# Shaping a nanobody against a bacterial CHC2 zinc finger

The target is a bacterial CHC2-type zinc finger domain-containing protein, of which the sequence here may be a single domain.

Target sequence: MARIPDDELTRLKTDISLVRLVEGSGVVLNKHAKDYLGRCPFHDDRTPSLVISPESNLWHCLGACGTGGSVIDWVMKIQGG

Starting nanobody (VHH): QVQLVESGGGLVQAGGSLRLSCAASGSLSGLYAEGWYRQAPGKQRELVATIITSGIIIYADSVKGRFTISRDNAKNTVYLQMNSLKPEDTAVYYCRHFFRRGEGHTSYWGQGTQVTVSS

Here is the predicted structure of the unmutated complex.
């Protein structure tokens, strides 16, 4: 896959809703204050430890895998990266 | 640089209590979440409890009602109050704190503190 230019990366990260993307990936999200919680699809997550922050459009898994990032990181991780 | 130091572990009889502390030092800019994890022999490290700076608190089902996570902002210290301890709580307990750096993230682990619960 060709490297995406930095200005297009910034546009994708601001134009694509992470909440909608994560829900579209099959993750059930429940709102808690300004954030959303769900089960991380990247490890055997018995405790809902995936946090989606709409204000920053970032995600974090606070469970076993401890990964996170932007919309781009989510897409890469879902595709097996 | 961030350093995390756990303390408060030890040997305790079943039904007893322990309070773990995790003191954080270094640059704490971007701190997002603070948590406790544990690893028993032959098992993978698992989440025990975490507190997010937004106020959200997450507990593993196995510790709900028995363990309480709390924070002392003045001391940059996170506590895990462990009550009604059981032999299956025996593990090395680690703190792990998450930081946001722009759009990225990083985390740091402490060295761990042993908790042993005798029957």
């Amino acid at each position: 896959m060709a490297r995406i230019p930095d200005d297009e990366l910034t546009r994708l990260k601001t134009d694509i809703s992470l909440v909608r993307l994560v829900e579209g990936s099959g993750v059930v999200l429940n709102k808690h204050a300004k954030d959303y919680l769900g089960r991380c699809p990247f490890h055997d997550d018995r405790t809902p430890s995936l946090v989606i922050s709409p204000e920053s459009n970032l995600w974090h898994c606070l469970g076993a895998c401890g990964t996170g990032g932007s919309v781009i990181d989510w897409v890469m991780k879902i595709q097996g990266g | 640089q961030v350093q995390l130091v756990e303390s408060g572990g030890g040997l305790v009889q079943a039904g007893g209590s322990l309070r773990l502390s995790c003191a954080a030092s270094g640059s704490l800019s971007g701190l997002y979440a603070e948590g406790w994890y544990r690893q028993a022999p032959g098992k993978q490290r698992e989440l025990v409890a975490t507190i997010i700076t937004s106020g959200i608190i997450i507990y593993a089902d196995s510790v709900k009602g028995r363990f309480t996570i709390s924070r002392d902002n003045a001391k940059n210290t996170v506590y895990l109050q462990m009550n009604s301890l059981k032999p299956e709580d025996t593990a090395v307990y680690y703190c792990r704190h998450f930081f946001r750096r722009g759009e990225g993230h990083t985390s740091y682990w402490g060295q761990g503190t042993q908790v042993t619960v005798s029957s």

The site includes target strand residues H32, D35, L37, V51, L58 and H60, the loop carrying L62 and G66, and helical K13 and D73. Below, target residues are always labelled as such, and all others belong to the binder. Numbering runs sequentially along each chain and follows no antibody scheme.

All structures and outcomes are computed predictions, untested by experiment. Each candidate is compared with the parent sequence, the best design so far, and its swaps are kept only if it improves on that parent.

## The binding loops around target H60 and L62

Candidate 1 combines Y32I, I52Y and I58V, and is strongly disfavored by the calculation. In the parent, Y32 of CDR1 lies against target H60 and L62, while in CDR2, I52 meets target V51 and L62 and I58 meets target L37. These side chains suit a largely nonpolar patch. The candidate cannot be placed reliably, perhaps because tyrosine crowds that patch while the smaller residues leave gaps.

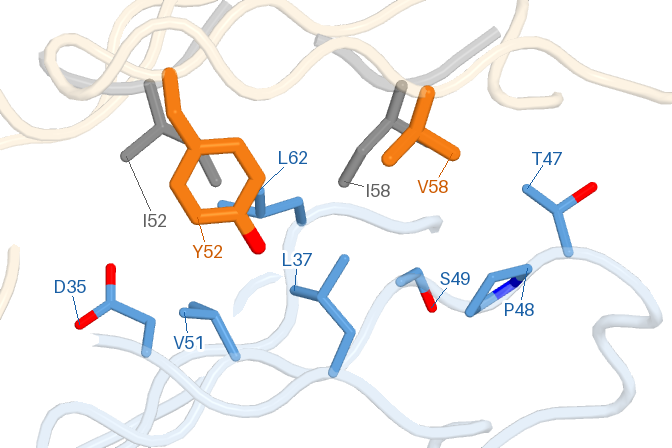
I52Y and I58V, with old side chains in gray, new ones in orange, and target residues including L37, V51 and L62 in blue. Here and below, any dashes link polar atoms that lie close in one sampled model; some don't hold up in repeat predictions, and the text doesn't count them.

Candidate 2 carries Y32E, F99Y and G102N, which together are predicted to be deleterious. E32 hydrogen-bonds to target H60 but gives up the ring's packing, possibly a poor exchange beside the nonpolar target L62. CDR3 positions 99 and 102, marginal before, make no lasting contact.

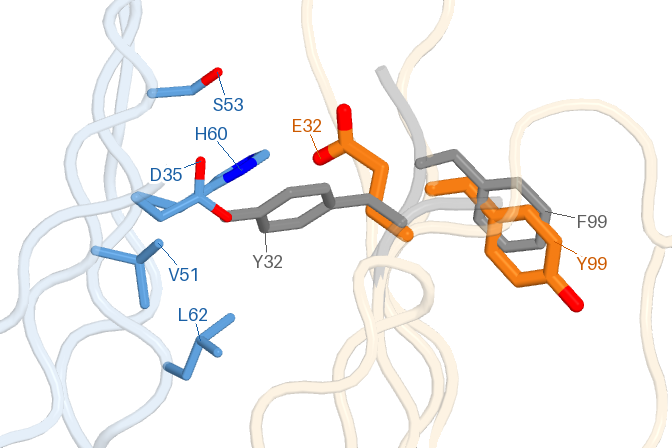
Y32E and F99Y near target V51, H60 and L62.

With R96Q and E103D in CDR3, candidate 3 is much less likely to bind, by the model. R96 only grazes the target loop from G63 to G66, whereas E103 forms a salt bridge with target K13 and rests on target L58. Aspartate keeps the charge but may lack the reach. No dependable complex emerges, and either swap could be responsible.

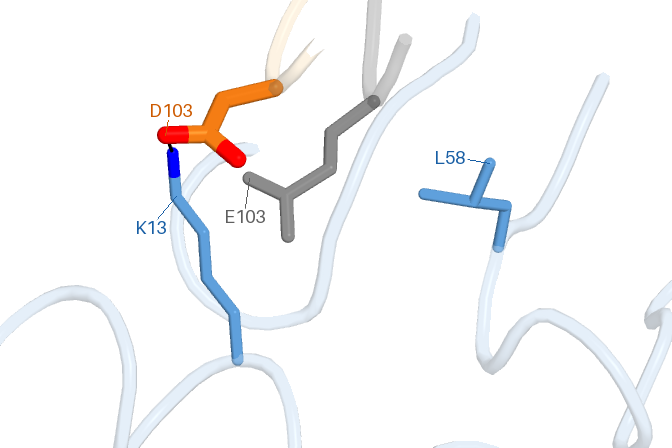
E103D beside target K13 and L58.

Candidate 4 introduces Y32K, I56L and R96L, and the modelled interaction gets much weaker. The parent's I56, in CDR2, fits against target H32 and D35. Altering its branching while removing the ring at 32 and the charge at 96 may disturb several parts of the interface, although the new geometry is too uncertain to read.

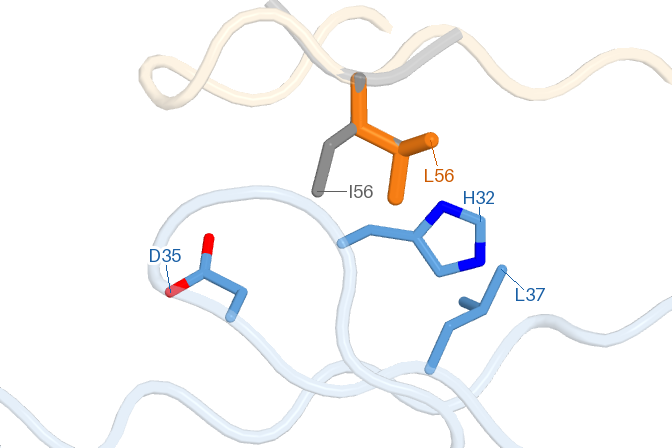
I56L with target H32, D35 and L37.

The calculation strongly disfavors candidate 5, made of Y59L, R96K and F98G, and finds no convincing placement for it. Y59 only brushes target T47 and R96 is similarly peripheral, but F98 covers target L62 and G66. Glycine plausibly leaves a hollow there and loosens CDR3.

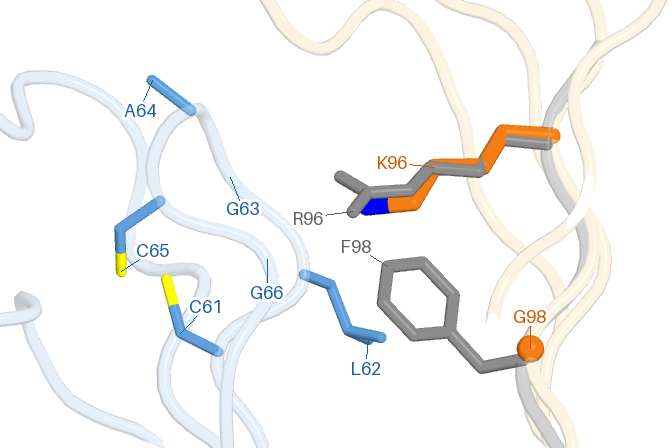
F98G and R96K along the target segment from C61 to G66.

## CDR3 and the target loop near G66

Candidate 6 pairs S54Y with H105S and is predicted to be deleterious. In CDR2, Y54 replaces a hydrogen bond to target D35 with packing against target K34 and D35. In CDR3, S105 hydrogen-bonds to target H60 but loses histidine's contacts with target T67 and G68, including a backbone hydrogen bond. T50 also parts from target L62, so the losses appear to outweigh the gains.

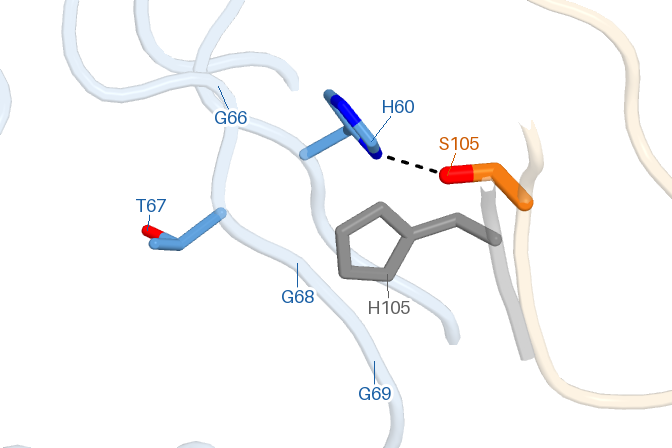
H105S near target H60, T67 and G68.

A33I and H105M make candidate 7 far less likely to bind, by the model. The small A33 of CDR1 sits against target L62, where isoleucine may be awkward, and methionine cannot reproduce histidine's hydrogen bond to target G68. Without a trustworthy structure, both explanations are tentative.

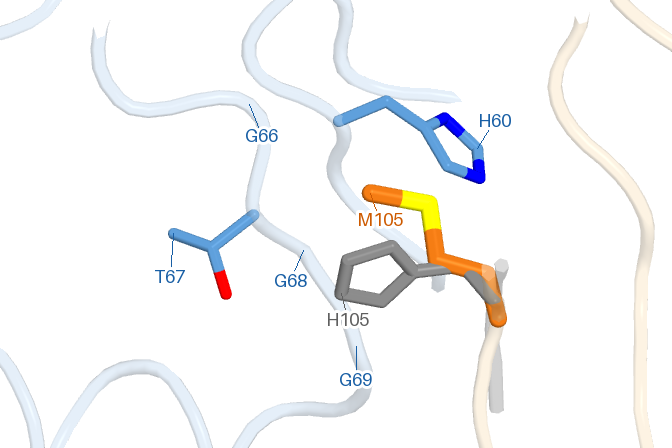
H105M with target H60 and G66 to G69.

Candidate 8 joins F98R to H105L and is favored by the calculation, so it becomes the parent sequence. R98 still lies against target L62 and adds hydrogen bonds to the backbone of target C61 and G66. Arginine seems well suited here, with a hydrocarbon stem for packing and a polar tip for exposed carbonyls. L105 retains only target H60, A33 eases away from target L62, and E103 comes near the like charge of target D73. The gain belongs to the pair, since neither swap is tested alone.

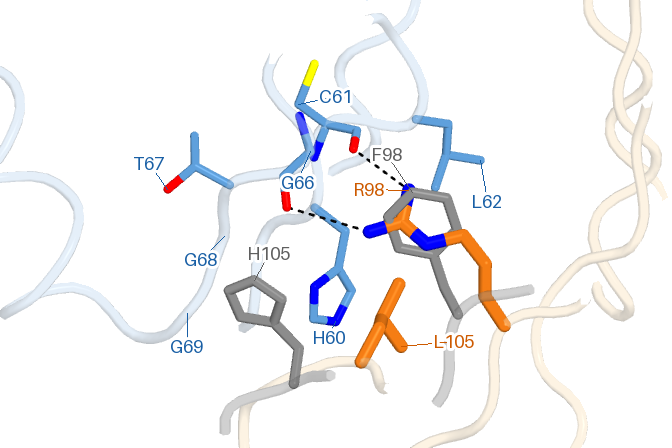
F98R and H105L among target H60, C61, L62 and G66.

## The nonpolar patch and its neighbors

In candidate 9, Y32L and T50S make the modelled interaction much weaker. Both Y32 and the CDR2 residue T50 help enclose target L62. Removing a ring and a methyl group may leave that leucine poorly covered, though no reliable arrangement is available to check.

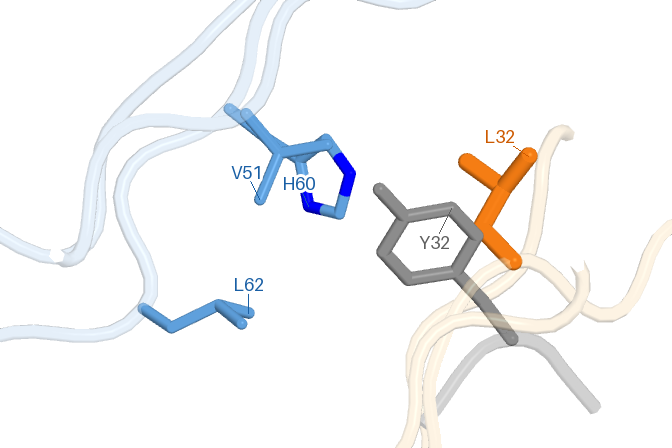
Y32L beside target V51, H60 and L62.

Candidate 10, with A33G, I58L and Y59A, is disfavored by the calculation. L58 keeps target L37 and reaches target S49 and L62, but I52 loses its hold on target L62. G33 drops an already faint contact, and A59 still skims target T47. New packing at one position may simply displace a neighbor's.

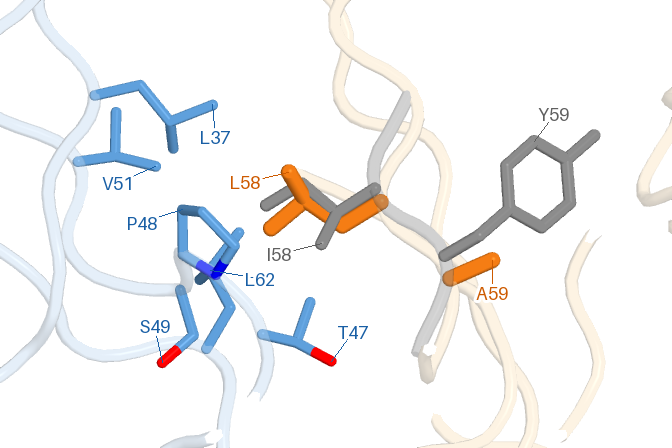
I58L and Y59A near target L37, T47, S49 and L62.

R96Y and G104M, the CDR3 swaps of candidate 11, are predicted to be deleterious. Y96 loses arginine's light touch on target G63, and M104 engages target H60 as little as glycine does. R98 meanwhile loses its hydrogen bond to target C61, suggesting that the added bulk disturbs the loop indirectly.

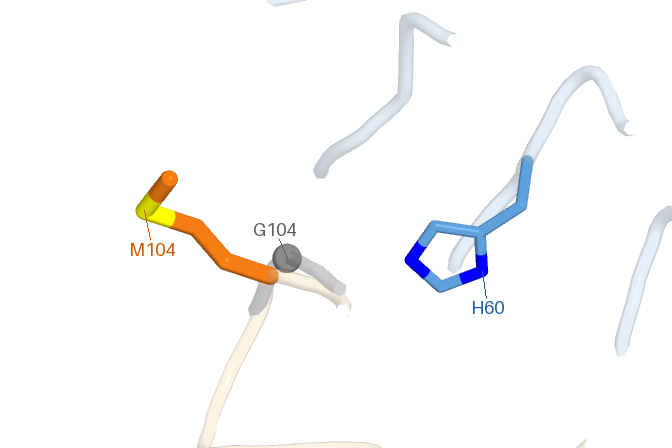
G104M next to target H60.

Candidate 12 contains A33I, T50E and L105M and is less likely to bind, by the model. The nanobody docks differently: I33 meets target H60 and L62, E50 leaves target L62 to hydrogen-bond with target H60, and M105 moves from that histidine to target D35, V51 and L62. A charge at the formerly leucine-facing position 50 may encourage this rearrangement.

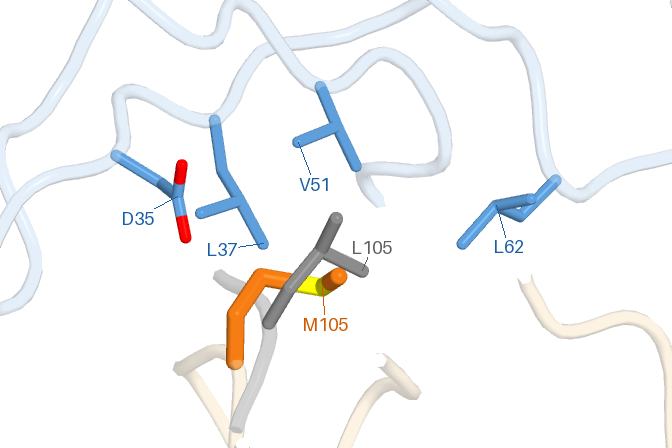
L105M with target D35, V51 and L62, the old binder overlaid on the new pose.

## The polar borders at target D35 and K13

For candidate 13, S54G and Y59F are predicted to be strongly deleterious. Glycine removes the hydroxyl that bonds to target D35 and may make CDR2 more flexible. Phenylalanine removes another hydroxyl from a residue that scarcely reaches target T47. The binding geometry becomes uncertain, and the effects cannot be separated.

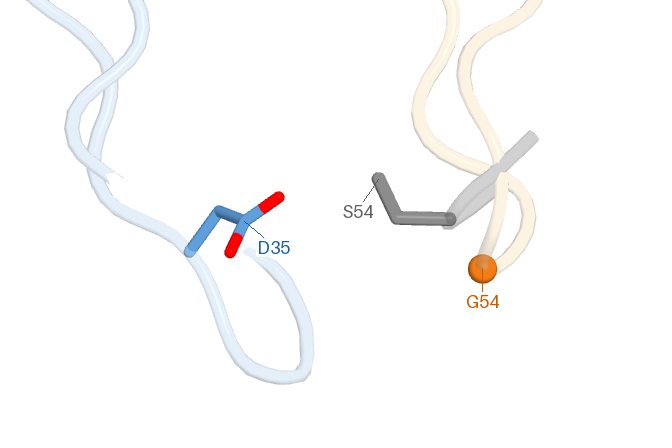
S54G opposite target D35.

With R98Q and L105W in candidate 14, the modelled interaction gets weaker. Q98 loses arginine's backbone hydrogen bonds and merely brushes the site, while W105 keeps target H60 and bonds to the backbone of target W59. Elsewhere, Y32 leaves target L62 and replaces S54 as the partner of target D35, and I52 loses target V51. The new bonds apparently do not repay these losses.

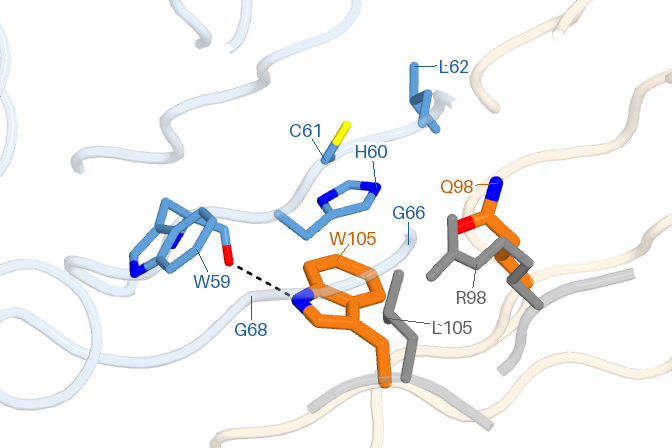
R98Q and L105W around target W59, H60, C61 and G66.

Candidate 15 makes the swaps E103L and L105S and is strongly disfavored by the calculation. Leucine at 103 removes possible repulsion from target D73 but also the salt bridge to target K13, while serine offers target H60 less surface. Those costs may dominate, though the candidate settles into no credible position.

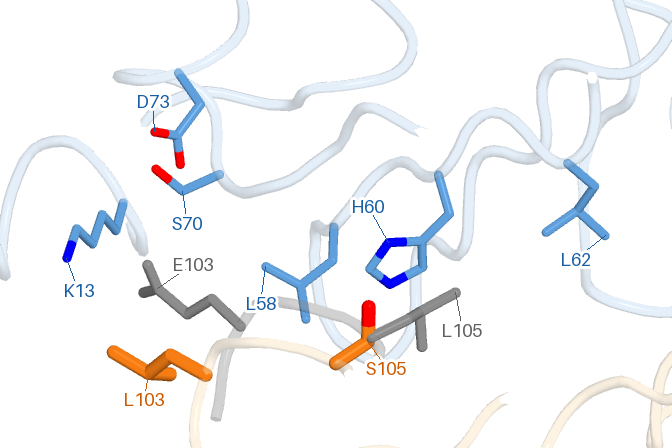
E103L and L105S with target K13, L58, H60 and D73, the variant overlaid on the earlier pose.

Y32V and I56K leave candidate 16 much less likely to bind, by the model. Lysine might seem a natural partner for target D35, but no well-defined complex supports that pairing. Isoleucine's packing against target H32 and D35 may matter more, or valine may be too small to replace tyrosine.

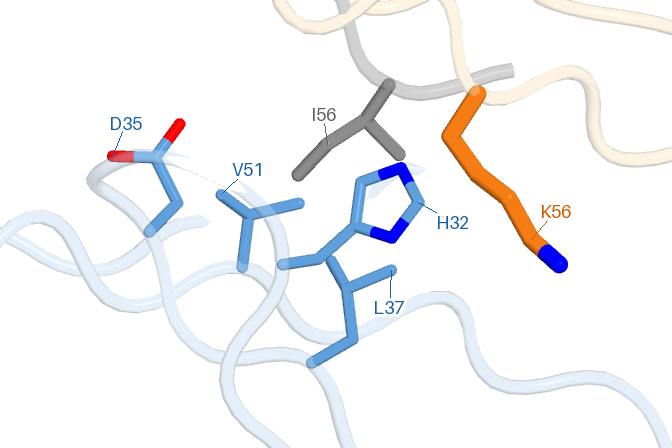
I56K near target H32, D35 and L37.

## The CDR2 contacts and the flanks of CDR3

Candidate 17 carries R101K and G104S, which are predicted to be beneficial and enter the parent sequence. Position 101 has no stable target partner before or after, and position 104 still only grazes target H60. The contacts do not explain the gain.

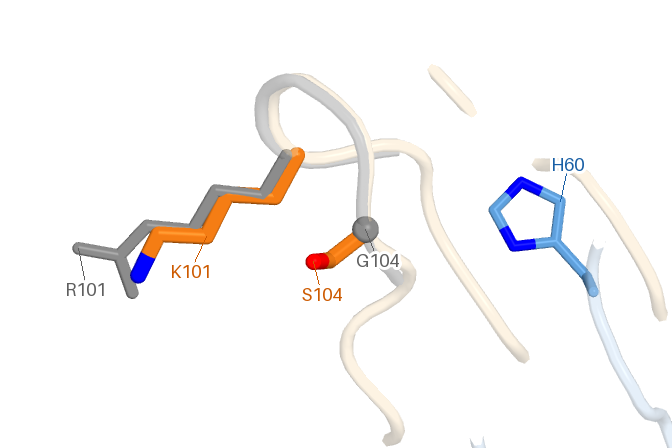
G104S and R101K with target H60.

The calculation favors candidate 18, comprising I52L, Y59N and T106D, and it becomes the new parent. L52 preserves the nonpolar contact with target V51 and L62, N59 remains at the fringe near target T47, and position 106 stays unengaged. Leucine may fit more comfortably, but the unchanged contacts single out no swap.

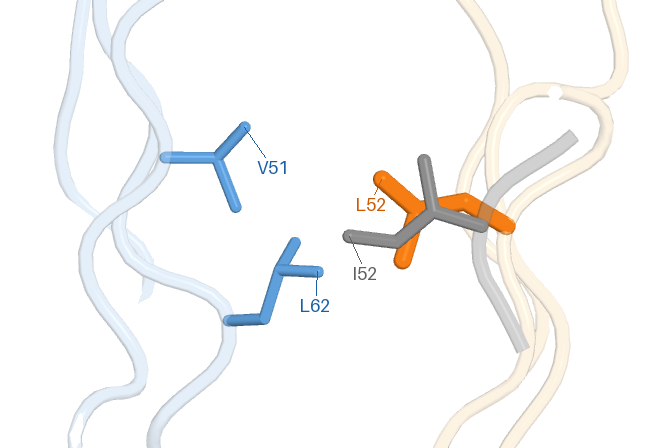
I52L against target V51 and L62.

In candidate 19, E34K and R100H make the modelled interaction much weaker. CDR1 position 34 has no persistent target contact in either form. R100, which initially meets target S56, L58 and H60, is already disengaged in this parent, and H100 only skims target H60. Direct contacts do not account for the drop, though altered charges within the binder might.

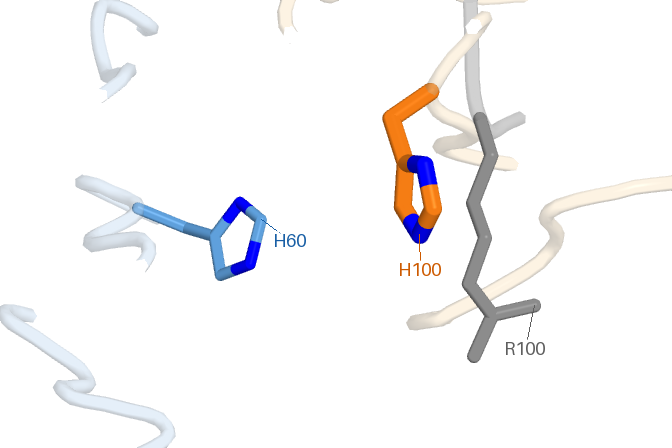
R100H near target H60.

## The assembled interface

Candidate 18 is the best design overall. The calculation favors it greatly over the start, and its predicted interface is moderately confident.

Final sequence: QVQLVESGGGLVQAGGSLRLSCAASGSLSGLYAEGWYRQAPGKQRELVATILTSGIIINADSVKGRFTISRDNAKNTVYLQMNSLKPEDTAVYYCRHRFRKGESLDSYWGQGTQVTVSS

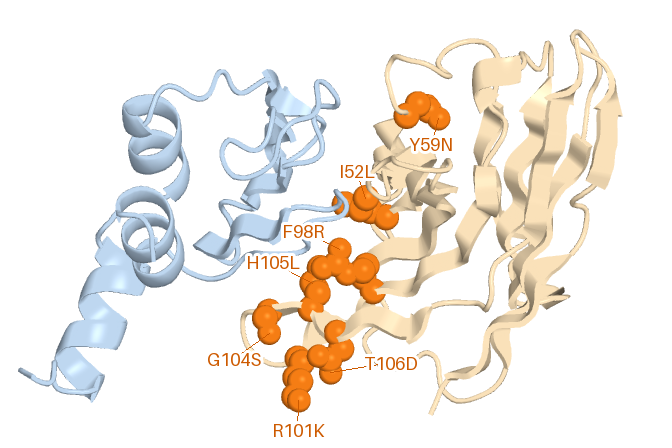
The final complex, with the target in pale blue, the binder in pale orange and side chains that differ from the start as orange spheres.

The predictions favor a binder that surrounds target L62 with uncharged packing surfaces from Y32, T50 and L52, while framework Y37 hydrogen-bonds to its backbone. Aliphatic I56 and I58 extend this surface over target L37. In CDR3, they favor arginine at 98 to reach the backbone of target G66, together with leucine at 105 against target H60 and glutamate at 103 to pair with target K13.

Because every candidate changes several residues, rules for single positions remain inferences. Within that limit, the predictions argue against replacing Y32, putting charges at 50 or 56, introducing glycine at 54 or 98, and shortening or neutralizing E103. They also suggest caution at E34, R96 and R100, whose replacements appear only in disfavored candidates even though these residues lie outside the main final contacts.